A two-helix minibinder against a bacterial mobilisation protein

A phenylalanine, the first of an adjacent pair, sat in the short loop between two helices of the target, a bacterial mobilisation domain-containing protein. The site ran from that loop along both helices, where leucines and isoleucines lay among charged and polar side chains. The binder was a 77-residue design that laid two helices of its own along them.

Target sequence: MEKKYTITLRLSYDQFAWLGALCRRSKQTQSAVIRSLIENGTVRERITKEHIHIIRQLIGESTNLNQLAKQANTYGFFAVAKRCEKMAQHINQLIKQLKDDR

Starting binder: DDADEELEELLEELSEKLEKLVKKLRKAAKKAAARKAARGGSGSSPEDKALEAIDRGIAEAIQRFLSRLDDFVDSVQ

Predicted starting complex, target first:
């Protein structure tokens, strides 16, 4: 019932050595390790020029918002400040992820 | 790669600007609370209503910015 498909790929020396280490540590075949990585892994989209363009626009907007915030006068900003703080935490987690993925 | 490093640097810059924004908003909220307490804590003068309208505009701009930023973070994860 289940259809199976074959792929062929070439690996760099470092990729092949790492696969070998995974197989030895897990006591599994190359195919089993690769299937496990596919089932449990993710593929991150590459960072593009458009991503860089957008983040530069957001930085510019954040600068403008900081100038506007000098005009803030009322009590209602605690909730907005909390949202900003949570977003900063999320950004810091993303930075850590980018460093760890290297 | 170079793009990953550039994004990392730009995200650090953005994080710093967000932290500064948080500080300014909290300072404004504390100042407003102190001003209201000094007046006896009641009343909504025409001046207060004008200031609230200005602050609502700023809050809406910040909310739109945060929505765009959230979309961006989703696009790179």

All structures and binding outcomes here were computed, and none was measured. Every mutation was made in the binder, and each mutant was compared with the parent sequence, meaning the best design up to that point.

The first mutant carried L21E and R68I, and its predicted binding was much weaker, with no reliable pose. In the first helix, L21 had rested against target L65, N66 and C84. In the second, R68 had touched target L58 and formed a salt bridge with target E61. Burying a charge or breaking that ion pair could each have been costly.

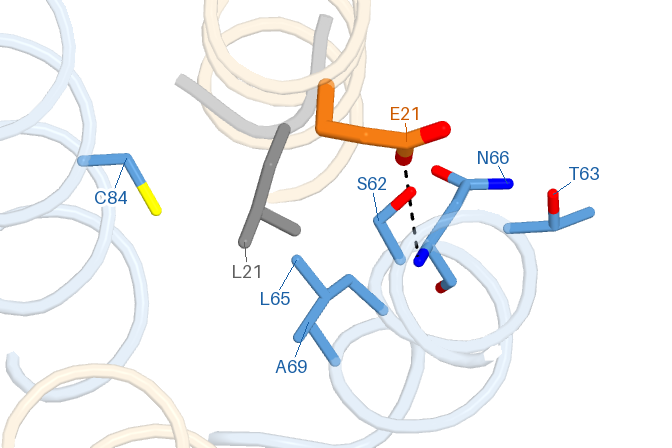
L21E near target L65, N66 and C84, with the old side chain gray, the new one orange and target residues blue, as in all close-ups. Dashes in these pictures mark polar contacts in a single prediction; some don't hold up in repeat predictions, and the text doesn't count them.

D55N, in the second helix, was predicted to be harmless but no help, and was not kept. D55 had lain against target A72, N73, T74 and F77, hydrogen bonding to N73 and T74. The asparagine still touched both of those and kept the bond to the N73 backbone. In this pose, a polar group seemed sufficient without the charge.

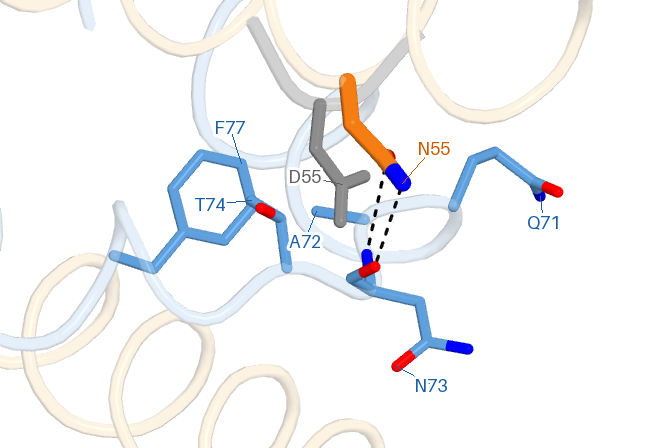
D55N beside target A72, N73, T74 and F77.

K20L with L69K was predicted to destabilize the complex severely, leaving no dependable placement. Binder K20 had only grazed target N66, whereas binder L69 had nestled against target M87 and I91. A lysine among those nonpolar side chains was the likelier problem, though the mutations were not separated.

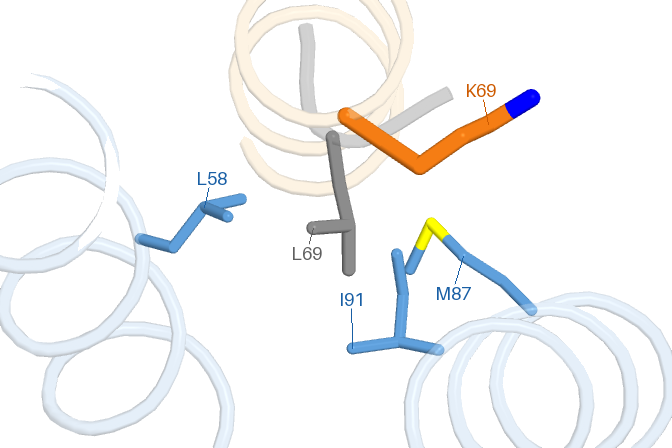
L69K with target L58, M87 and I91.

The S15D mutant scored below the parent sequence in prediction. In the first helix, S15 had hydrogen bonded to target N92, and the aspartate touched target I95 instead. Among other rearrangements, binder D1 gained a salt bridge to target R46 while binder D4 lost one to target R44. Trading a hydrogen bond for a charge beside an isoleucine may explain the decline.

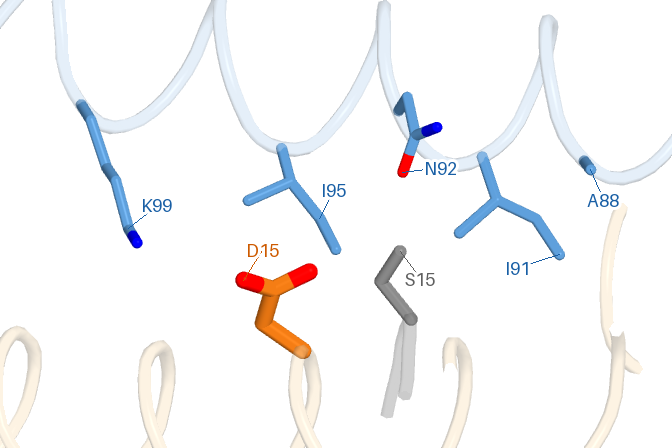
S15D near target N92 and I95.

L25V and F72Y together gave a design expected to be a far weaker binder, and its pose was unresolved. Binder L25 had reached target F77, V80 and A81, and binder F72 had sat among target H51, I54, I55 and L58. Valine has less reach than leucine, and tyrosine brings a hydroxyl into largely nonpolar surroundings, so either could have been responsible.

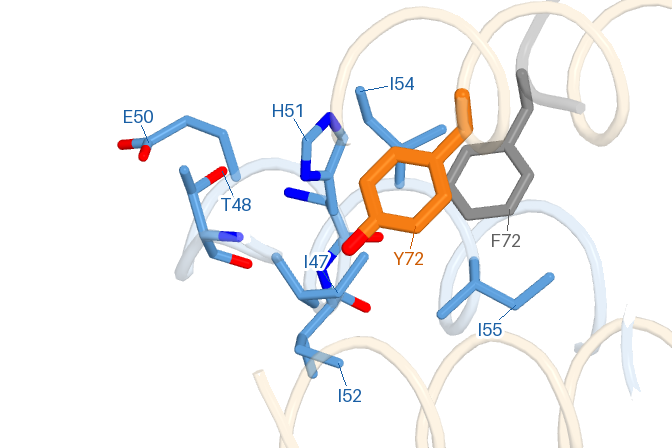
F72Y laid onto the parent's pose, near target H51, I54 and I55.

D55V was predicted to be very harmful. The valine touched target T74 and F77 but made none of the aspartate's hydrogen bonds, and binder A28 lost contact with target A72. Since asparagine had been tolerated, the position appeared to need a hydrogen-bonding side chain at the end of the target helix. Valine's poor fit to helices may have added to the cost.

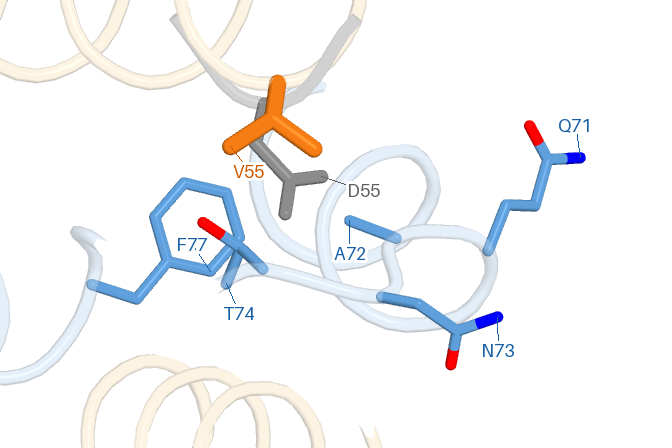
D55V beside target N73, T74 and F77.

With L18A and F72I, predicted binding was far weaker and no trustworthy complex emerged. Binder L18 had covered target M87 and A88, which alanine would struggle to reach. Isoleucine kept position 72 nonpolar but removed the broad ring beside target H51, I54, I55 and L58. Packing had plausibly been thinned on both binder helices.

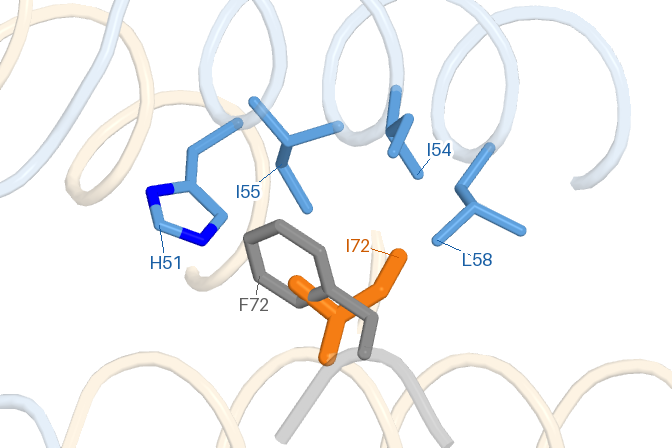
F72I laid onto the parent's pose, with target H51, I54, I55 and L58.

L11Q, in the first helix, was predicted to destabilize the complex greatly, and the binder found no settled position. L11 had fitted against target I91, L94 and I95. Glutamine is of similar size, but its amide needs hydrogen-bond partners that those side chains cannot offer. This single mutation suggested a real need for hydrophobicity there.

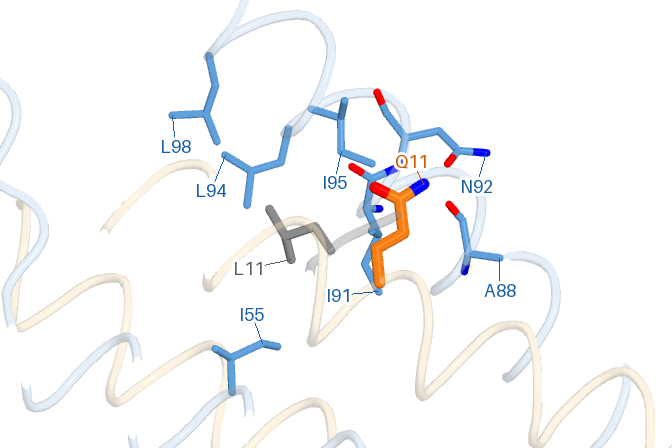
L11Q laid onto the parent's pose, near target I91, L94 and I95.

L10D with A32G was expected to give a stronger binder, and the mutant became the parent sequence. Binder L10 had touched target I52, I55, R56 and I59. The aspartate gave up I52, kept the others and added a salt bridge to R56. Further along the first helix, A32 had leaned on target T74, which the glycine only brushed. The new ion pair was a plausible source of the gain, but neither mutation was tested alone.

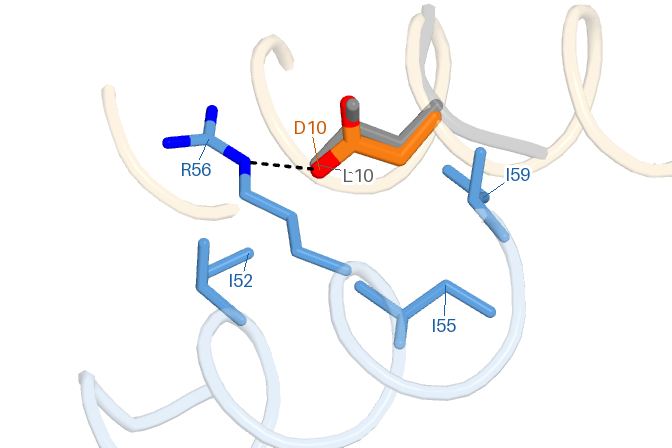
L10D with target I52, I55, R56 and I59.

The mutant with E6G and F72L scored far below the new parent sequence in prediction. Binder E6 had formed a salt bridge with target R56, while the glycine made no lasting contact. Leucine at 72 kept target H51 and I54 and reached target L98, but lost I55 and L58. Binder L14 and L69 picked up target L58, evidently without making up the difference. Glycine may also have loosened the first helix.

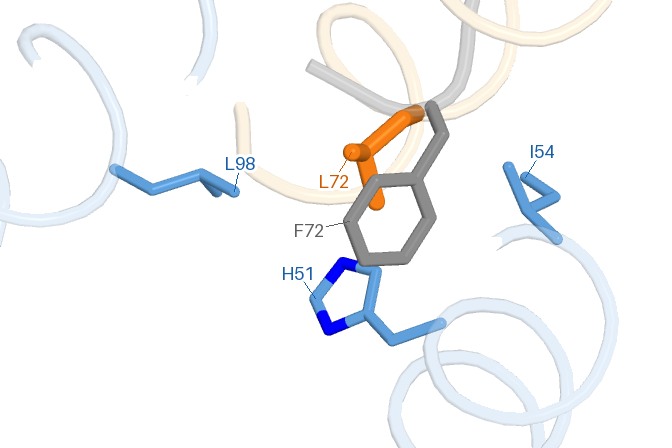
F72L, with the old binder laid onto the new pose, near target H51, I54 and L98.

E19R made predicted binding much weaker, with no credible pose. Binder E19, in the first helix, had only skimmed target N92, so its contacts did not explain the result. The charge reversal may have mattered, since the target carried basic residues such as K99 on that helix.

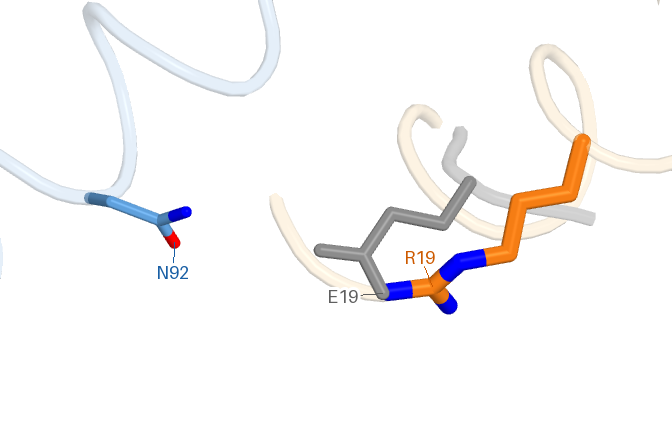
E19R laid onto the parent's pose, beside target N92.

E5K and K17E, both in the first helix, were predicted to be strongly harmful as a pair. E5 had formed a salt bridge with target R102. K17 had lain along target I59 and S62, with a hydrogen bond to target T63 and a backbone bond to target N66. Neither replacement held a stable contact, and binder S67 lost its hydrogen bond to target R83. Either reversal could have done the damage.

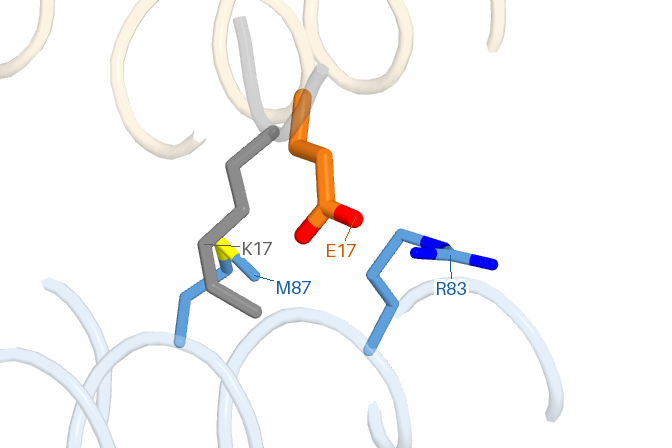
K17E, with the old binder laid onto the new pose and target R83 and M87 drawn.

S67N plus Q77D was expected to be a much weaker binder and could not be placed reliably. S67, in the second helix, had hydrogen bonded to target R83, and Q77, the binder's last residue, had lightly touched target L94 and Q97. These modest contacts did not readily account for so large a drop.

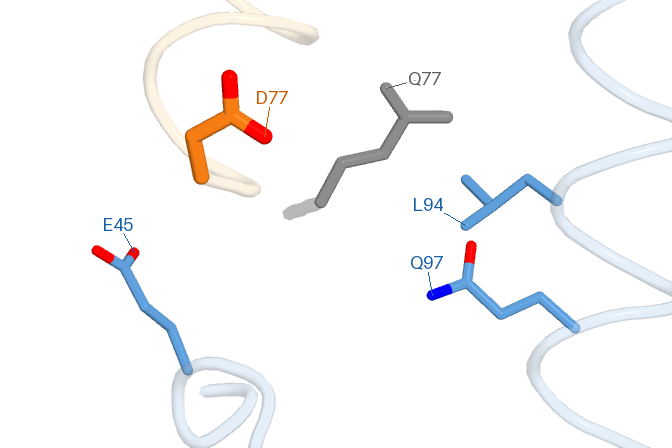
Q77D laid onto the parent's pose, near target E45, L94 and Q97.

D4Y combined with L69F was predicted to destabilize the complex badly, and no firm pose was found. Binder D4 had been at the fringe of target R44, I47 and L98, while binder L69 had met target M87 and I91. Phenylalanine kept position 69 nonpolar but may have crowded it. As with lysine there, the accompanying mutation left the cause uncertain.

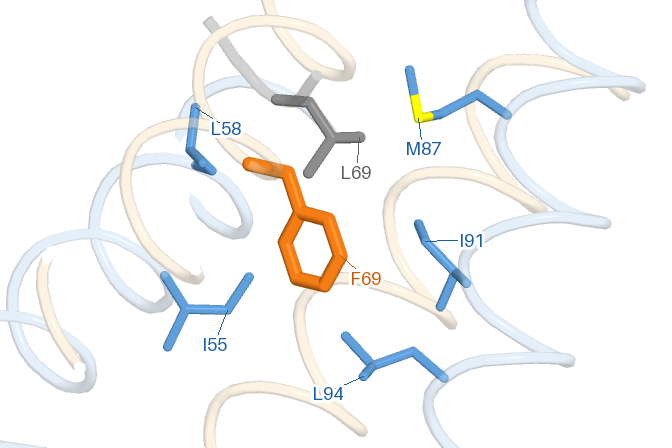
L69F laid onto the parent's pose, among target L58, M87, I91 and L94.

For D10R with S75L, predicted binding was far weaker and the placement uncertain. Binder S75, late in the second helix, had made only glancing contact with target H51. Binder D10 had paired with target R56, so an arginine would turn attraction into repulsion. That fitted the earlier gain with aspartate, although both results came from double mutants.

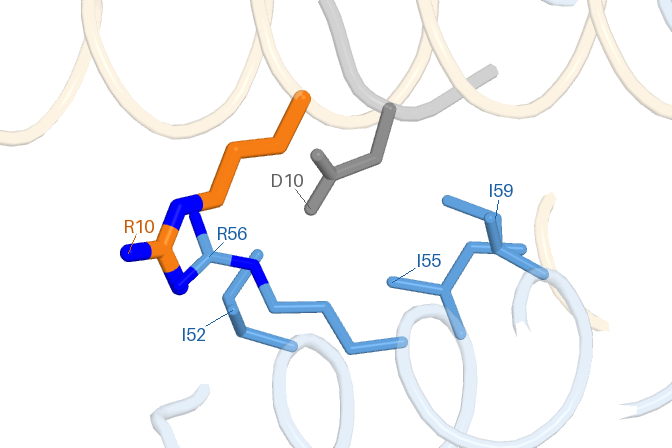
D10R laid onto the parent's pose, with target I55, R56 and I59.

E6H and R68L were together predicted to be very harmful, yielding no convincing complex. The first removed a carboxylate that had paired with target R56. The second replaced an arginine that in this parent sequence touched target L58, without its earlier bridge to target E61. Each position had now fared poorly with two replacements, always alongside another mutation.

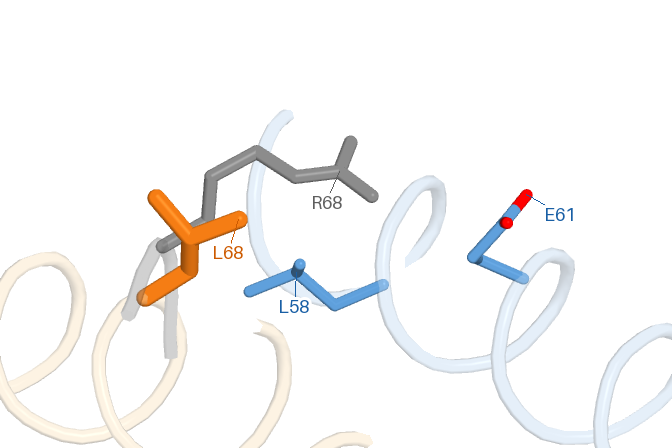
R68L laid onto the parent's pose, beside target L58 and E61.

V22E, in the first helix, was predicted to stabilize the complex and was carried into the parent sequence. The pose shifted: V22 had touched target C84 and E85, whereas the glutamate lay against target A88, I91 and N92. Binder L14 gained target I55 and L58, while binder E5 lost its bridge to target R102. The glutamate formed no salt bridge itself. It may have disfavored the old position beside the acidic target E85, promoting a better overall fit.

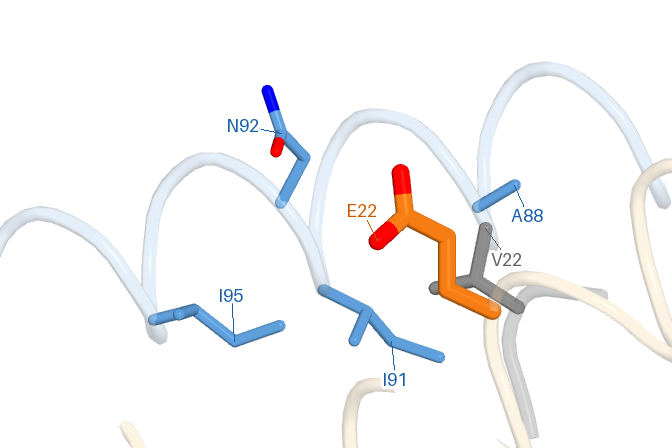
V22E, with the old binder laid onto the new pose, near target A88, I91, N92 and I95.

The mutant combining E22A and D55N scored below that parent sequence in prediction. The binder slid back toward its earlier pose, with the alanine against target A81 and E85. In the shifted pose, binder D55 had touched target F78 and A79, bonded to the backbone of target V80 and paired with target R83. The asparagine returned to target N73, T74 and F77. The charge at 55, dispensable earlier, may have mattered in the shifted pose, but losing E22 could equally have caused the decline.

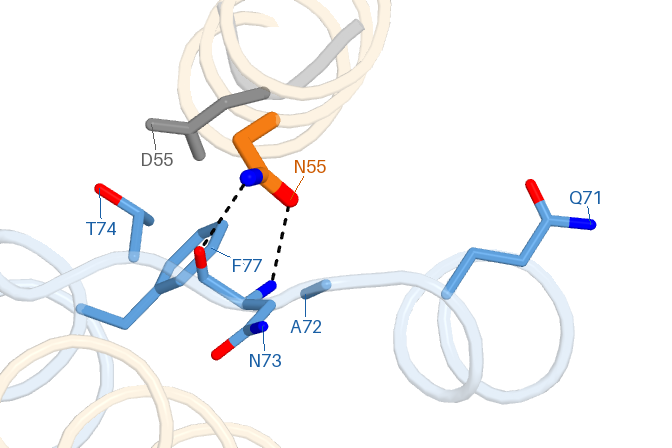
D55N, with the old binder laid onto the new pose, beside target N73, T74 and F77.

K24N, in the first helix, made predicted binding weaker. K24 had hydrogen bonded to target N66, stretched along target A69 and K70, and made a backbone bond to target N73. The asparagine retained only the N66 bond, and binder L25 lost contact with target F78. The lysine's long carbon chain apparently supplied packing that a short amide could not.

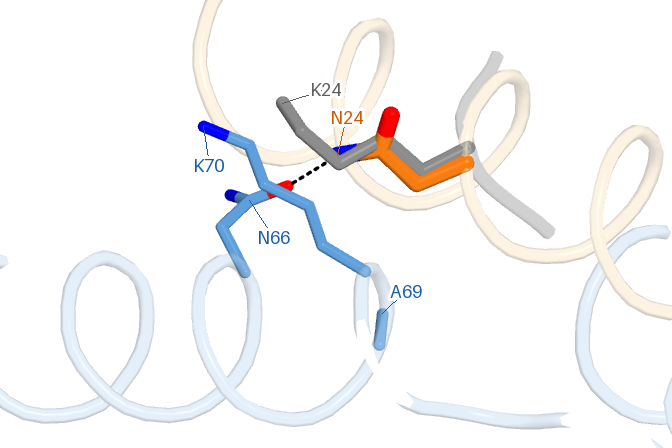
K24N, with the old binder laid onto the new pose, near target N66, A69 and K70.

The best design overall carried L10D, V22E and A32G. It was expected to be a stronger binder than the starting design, and its interface was modelled with confidence.

Final binder: DDADEELEEDLEELSEKLEKLEKKLRKAAKKGAARKAARGGSGSSPEDKALEAIDRGIAEAIQRFLSRLDDFVDSVQ

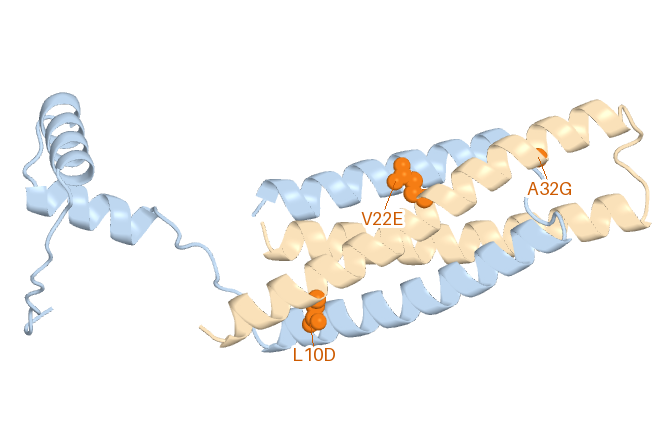
The final complex, with the target pale blue, the binder pale orange and side chains that differ from the start shown as orange spheres.

The predictions favored a nonpolar core on both binder helices. In the final model, binder L7, L11 and L14 met target I55, binder L18 and L21 met target I91, and binder L25, I58 and I62 gathered around target F78. Binder F65, L66, L69 and F72 continued the core, with F72 against target H51, I54, I55 and L58. The evidence for a hydrophobic side chain was clearest at binder position 11. The case for leucine at 18, 21, 25 and 69 and phenylalanine at 72 rested on double mutants.

Around that core, the predictions favored acidic binder residues facing basic target residues: D10 with target R56, E19 with target K99 and D55 with target R83. They also favored glutamate at binder position 22 and a long lysine at 24, and more tentatively K17 beside target T63 and R68 beside target E61. They disfavored polar or charged groups in the core, resizing its side chains, reversing charges along the first helix, aspartate at binder position 15, and a side chain at 55 that cannot hydrogen bond.